Student: A histidine sits in a loop at this site, just ahead of a helix bearing a proline and a phenylalanine. The target is a small auxin up regulated protein from Petrosaviidae: MGSRRGPSCKFESSETPKGYVPVLVVAGERSERFMLRVELFKHPFIVALLQRAAEEFGFQQRGVIRLPCDVEEFRRALLELS

The binder is a nanobody, numbered sequentially along its chain, and starts as: QVQLVEYGGGSVQAGGYLRLSCVASGSTSSINSMGWYRQAPGKERELVASILRSGLAYYADSVKGRFTISRDNAKNTVYLQMNSLKPEDTAVYYCAASVRSPRGDVYWGQGTQVTVSS

Tutor: That histidine is the target's His43, followed by Pro44 and Phe45. Every structure and outcome we discuss is computed, with none measured.

Student: The binder's Ser98, in CDR3, hydrogen-bonds to His43 and rests against it. What does glycine in its place do?

Tutor: It is predicted to stabilize the complex and becomes the current lead. Glycine only grazes His43 and Pro44, but the binder's Val99 gains a backbone hydrogen bond to His43, and its Val106 now contacts that histidine. Removing the side chain probably lets the loop settle closer.

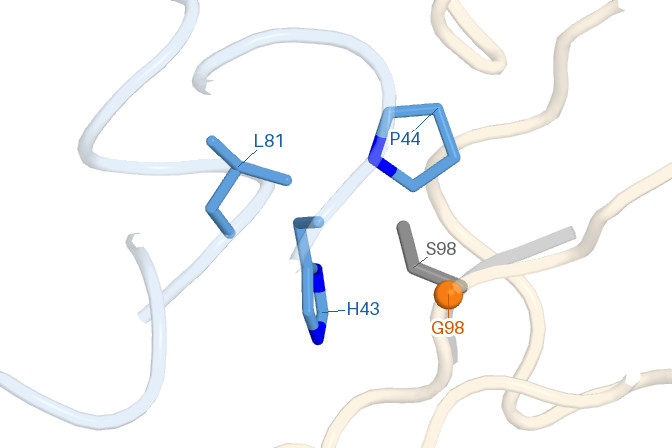
Glycine in place of Ser98 near the target's His43, Pro44 and Leu81, with the old side chain gray, the new one orange and target residues blue. These views use one predicted model apiece and draw its polar contacts as dashes; the discussion ignores those that don't recur across predictions.

Student: What about tyrosine in place of Ser50 with tryptophan in place of Arg103? The serine lies against the target's Pro44, and the arginine's backbone bonds to its Lys42.

Tutor: Predicted binding is far weaker, with no reliable docking. Tyrosine might crowd Pro44, but either replacement could be responsible.

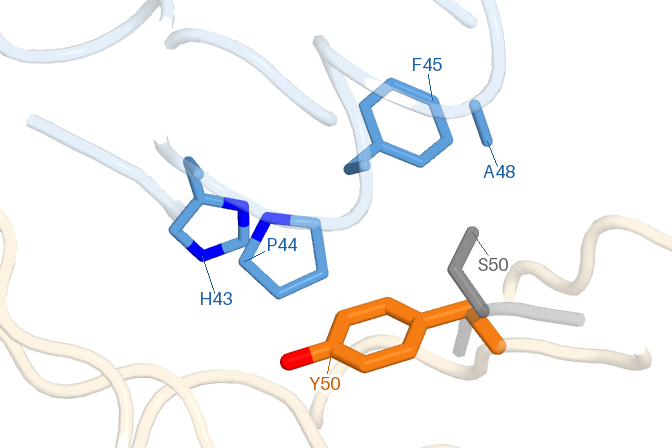
Tyrosine in place of Ser50, with the target's His43, Pro44, Phe45 and Ala48.

Student: The binder's Asp105, in CDR3, only brushes Lys42 and His43. Suppose it becomes tyrosine?

Tutor: That scores below the current lead. The ring makes only glancing contact with His43, so its bulk adds little.

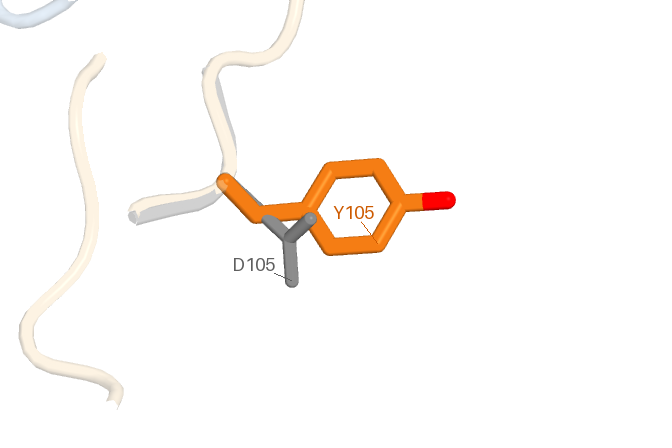
Tyrosine in place of Asp105, with no target residue near enough to draw.

Student: And the smaller threonine in place of that same Asp105?

Tutor: It is also predicted to be deleterious, and just skims His43. Both replacements remove a negative charge near Lys42, which may matter, but such faint contacts do not settle the cause.

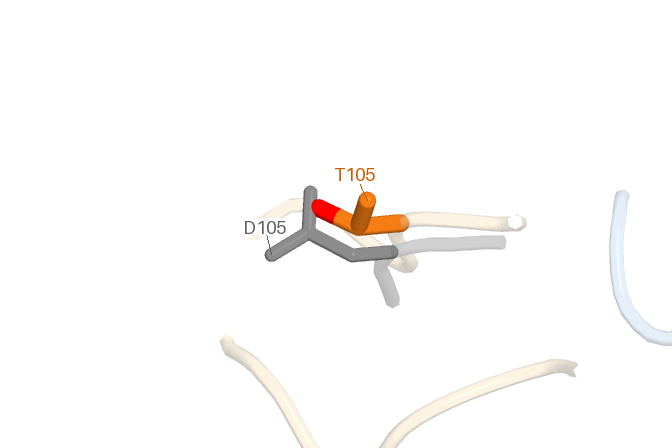
Threonine in place of Asp105, with no target residue within drawing range.

Student: In CDR1, Ser33 hydrogen-bonds to the backbone of the target's Phe45. How does aspartate fare there?

Tutor: Predicted binding is stronger, and this becomes the current lead. Asp33 keeps that bond, adds one to His43, and nestles against His43, Pro44, Phe45 and Leu81. A short carboxylate seems well suited to the start of a helix, where backbone NH groups are often free. That apparently outweighs losing Val99's bond to His43 and the binder's Leu56 contact with Phe45.

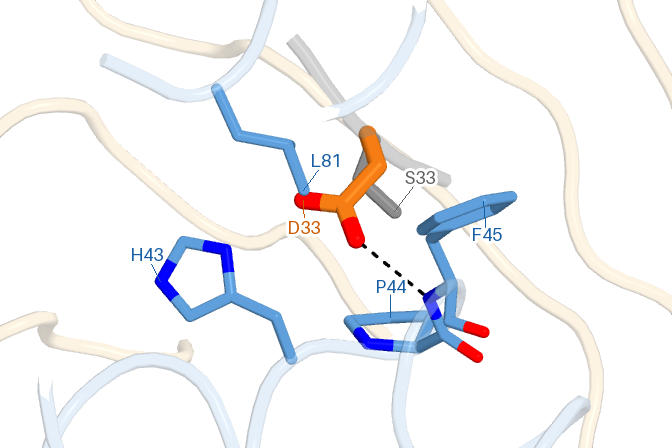
Aspartate in place of Ser33, among the target's His43, Pro44, Phe45 and Leu81.

Student: Next is isoleucine in place of Arg100, which touches the target's Ser82, together with threonine in place of the peripheral Asp105.

Tutor: The pair is predicted to be neutral, so the lead stands. Ile100 meets Leu81, while Thr105 has no lasting contact. The binder's Asn32 loses its bond to Leu81's backbone, and Gly104 and Val106 let go of His43. Gains and losses may cancel.

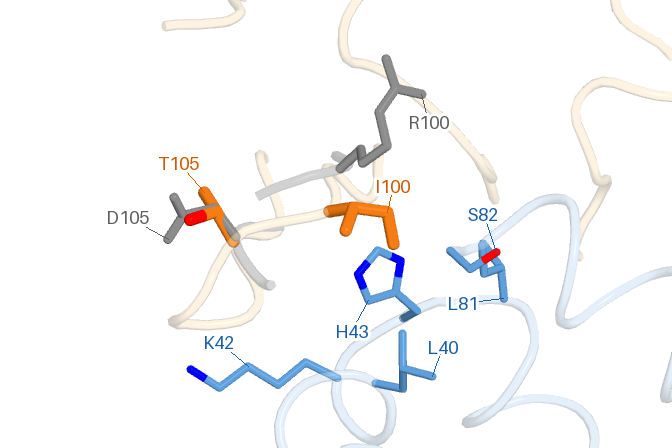
Isoleucine in place of Arg100 and threonine in place of Asp105, with the target's Leu40, Lys42, His43, Leu81 and Ser82.

Student: Leu56, in CDR2, now hardly reaches the target's Glu73. What does methionine do there?

Tutor: It scores level with the current lead and is not kept. It lies more fully against Glu73, but a nonpolar chain probably gains little from a charged neighbor.

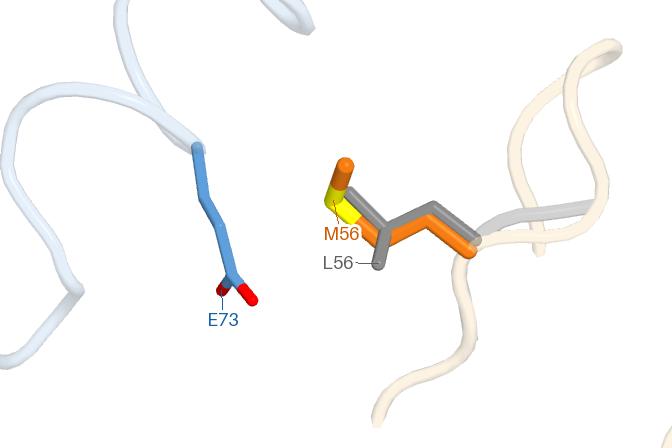
Methionine in place of Leu56, beside the target's Glu73.

Student: Consider glutamate in place of Asp33, which bonds to His43 and Phe45 and touches Pro44 and Leu81.

Tutor: That is predicted to destabilize the complex severely, and no dependable binding mode emerges. The charge is unchanged, so the extra methylene probably pushes the carboxylate past its partners.

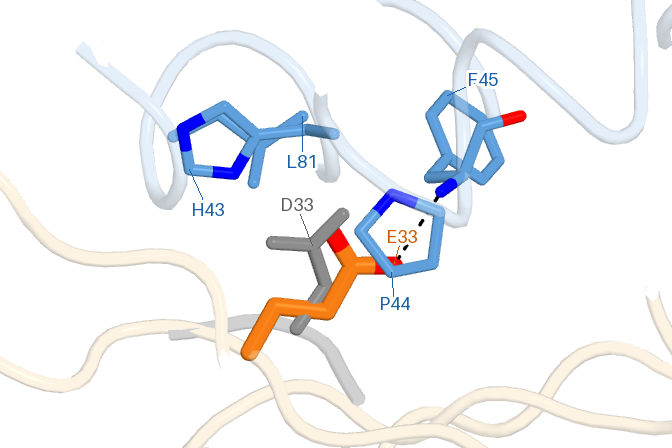
Glutamate in place of Asp33, with the target's His43, Pro44, Phe45 and Leu81.

Student: Gly98 has little contact with His43 and Pro44. What if threonine goes there?

Tutor: Predicted binding is weaker. Threonine bonds to His43 and presses against it, as serine did, but Gly104 and Val106 lose their hold on His43, and Asp33 no longer packs against Phe45. A side chain here seems to cost its neighbors more than it contributes.

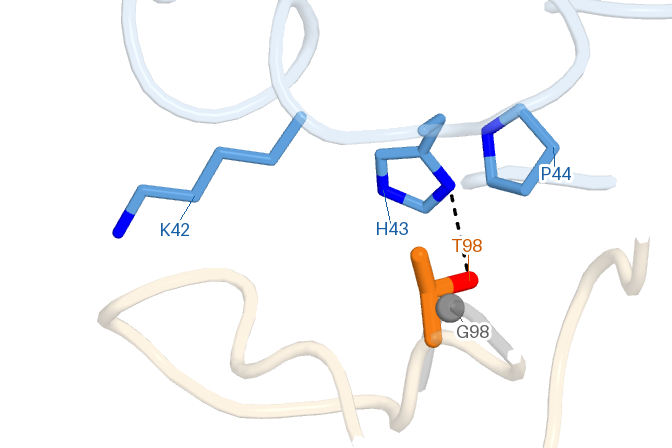
Threonine in place of Gly98, near the target's Lys42, His43 and Pro44.

Student: Leu52, in CDR2, sits against the target's Phe45, Ala77, Glu80 and Leu81. What happens with glutamine?

Tutor: It scores far below the current lead, without a trustworthy placement. The patch is largely nonpolar, and burying an amide there is probably costly.

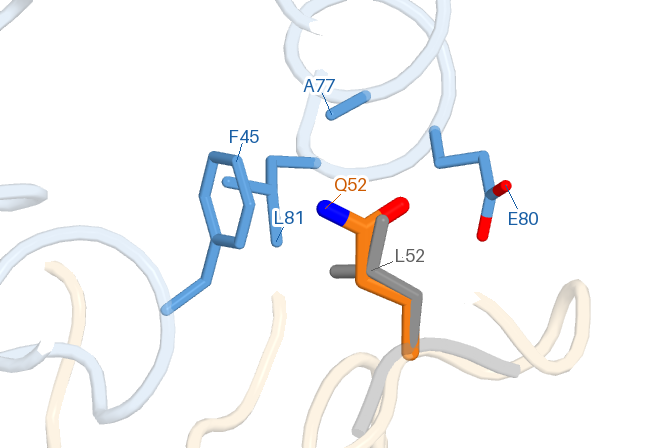
Glutamine in place of Leu52, laid onto the earlier design's pose, with the target's Phe45, Ala77, Glu80 and Leu81.

Student: And histidine in place of the neighboring Arg53, which scarcely meets Glu80?

Tutor: Predicted binding is about the same, so arginine stays. His53 makes a backbone hydrogen bond with Glu80, and the binder's Asp61 touches the target's Glu55. A backbone bond needs no particular side chain, which may explain the indifference.

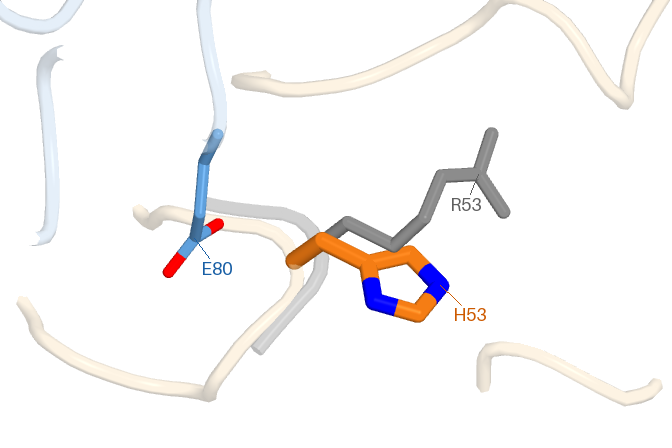
Histidine in place of Arg53, beside the target's Glu80.

Student: Take tyrosine in place of Asp33, the partner of His43 and Phe45, with asparagine in place of Gly98, which grazes His43 and Pro44.

Tutor: Together they are predicted to be strongly deleterious, and the binder finds no convincing position. Both add bulk around His43, so crowding is plausible, though their effects cannot be separated.

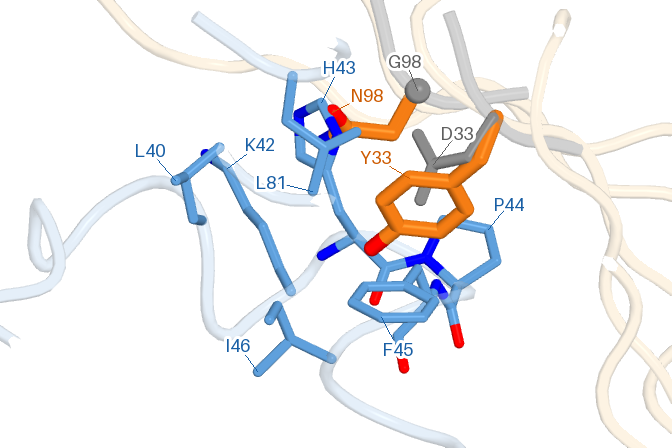
Tyrosine in place of Asp33 and asparagine in place of Gly98, laid onto the earlier design's pose, with target residues including His43, Pro44 and Phe45.

Student: What if that same tyrosine comes with isoleucine in place of Met34, a CDR1 residue that just brushes Pro44?

Tutor: Again predicted binding is far weaker and the docking uncertain. The shared tyrosine is the natural suspect, though no step tests it alone.

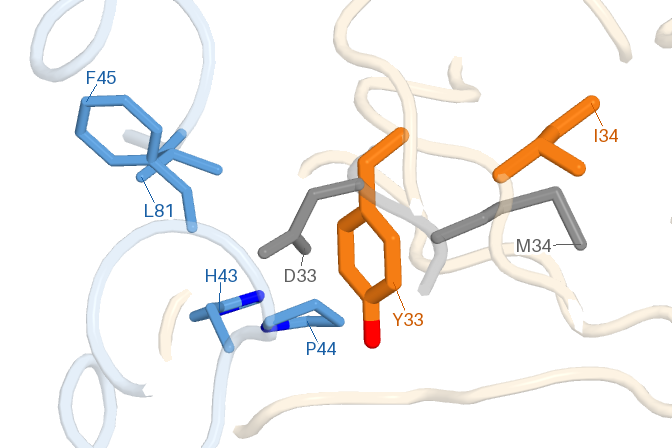
The step with tyrosine in place of Asp33 and isoleucine in place of Met34, showing the target's His43, Pro44, Phe45 and Leu81.

Student: How about lysine in place of Arg100, against Ser82?

Tutor: It is predicted to be neutral and is not carried forward. Lysine keeps the contact and adds a hydrogen bond to Ser82's backbone. At the target's chain end, that bond may be too exposed to matter.

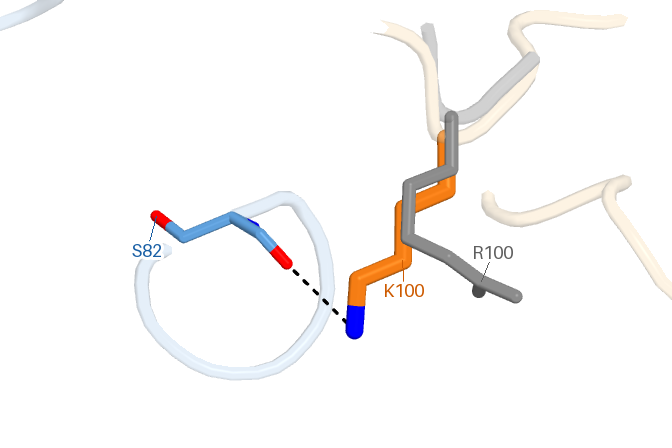
Lysine in place of Arg100, beside the target's Ser82.

Student: Would phenylalanine suit Leu52's place among Phe45, Ala77, Glu80 and Leu81?

Tutor: It is predicted to destabilize the complex greatly, leaving no credible arrangement. Taken with glutamine, this suggests the patch needs leucine's size and shape as well as its nonpolar character.

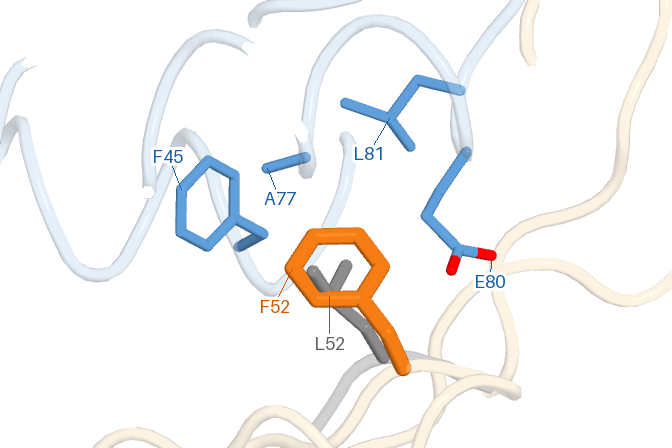
Phenylalanine in place of Leu52, with the target's Phe45, Ala77, Glu80 and Leu81.

Student: Now serine in place of Asn32, with glutamate in place of Tyr58. The asparagine touches Leu81 and bonds to its backbone. The tyrosine, in CDR2, contacts the target's Phe45, Leu49, Arg52 and Cys69, and bonds to Glu73.

Tutor: The pair is predicted to be beneficial and becomes the current lead. Ser32 still touches Leu81, without the bond. Glu58 forms a salt bridge with Arg52 and lies along Phe45, Ala48 and Leu49. Leu56 regains Phe45, Val99 bonds to His43 again, and Asp61 touches Glu55. The salt bridge is an appealing explanation, but neither replacement is tested alone.

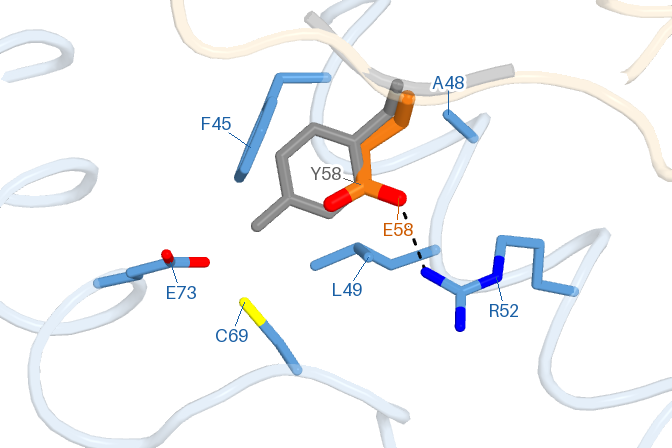
Glutamate in place of Tyr58, with the target's Phe45, Ala48, Leu49, Arg52, Cys69 and Glu73.

Student: What does phenylalanine do in place of Ser32, against Leu81?

Tutor: It scores well below the current lead, by a large margin. The ring reaches Glu80 and Leu81, but Asp33 loses Leu81, and the binder's Arg53 and Ser54 lose their backbone bonds to Glu80. Its bulk probably pries those loops away.

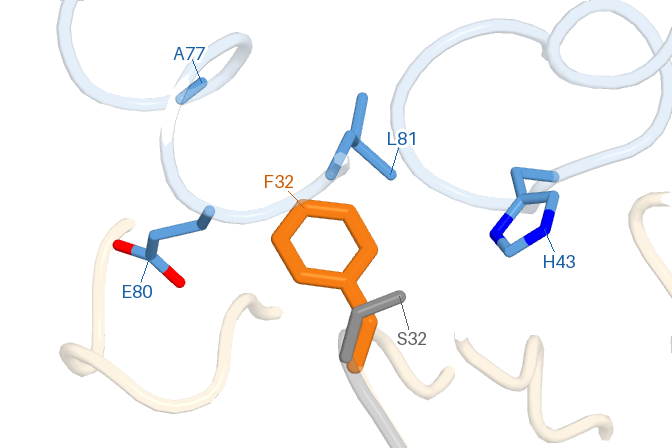
Phenylalanine in place of Ser32, near the target's His43, Ala77, Glu80 and Leu81.

Student: With Leu56 now touching both Phe45 and Glu73, how does methionine compare?

Tutor: Predicted binding is essentially unchanged, so leucine stays. Methionine keeps both contacts, suggesting either chain serves. The binder's Ser101 gains a backbone bond to the target's Arg37, without evident benefit.

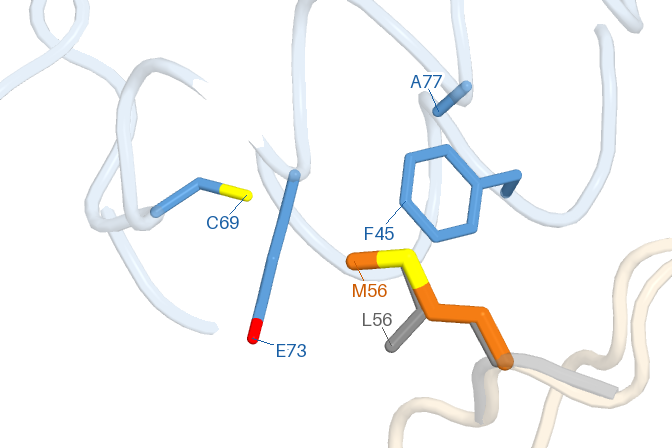
Methionine in place of Leu56, with the target's Phe45, Cys69, Glu73 and Ala77.

Student: Which design comes out best overall?

Tutor: The one carrying Ser32, Asp33, Glu58 and Gly98. It scores far above the start, with a confidently predicted interface: QVQLVEYGGGSVQAGGYLRLSCVASGSTSSISDMGWYRQAPGKERELVASILRSGLAEYADSVKGRFTISRDNAKNTVYLQMNSLKPEDTAVYYCAAGVRSPRGDVYWGQGTQVTVSS

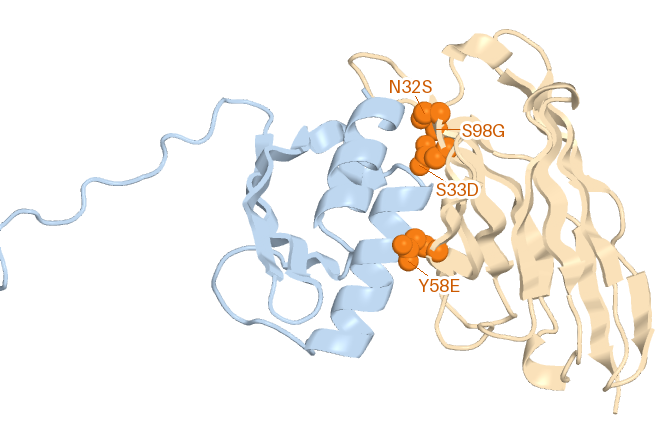
The final complex, target pale blue and binder pale orange, with side chains that differ from the start as orange spheres.

Student: So what does this target want from a binder?

Tutor: The predictions favor a close fit around its His43, Pro44 and Phe45. On the binder, that means a short aspartate at 33, and glycine at 98 so the CDR3 backbone can reach His43. They favor leucine at 52 against Phe45 and Ala77, with CDR2 hydrogen-bonding to Glu80. A small residue at 32 and glutamate at 58, facing Arg52, are favored as a pair. Positions 53, 56 and 100 tolerate the replacements tried, while 105 is best left as aspartate. Avoid bulk at 32, longer side chains at 33, a side chain at 98, and polar or aromatic replacements at 52.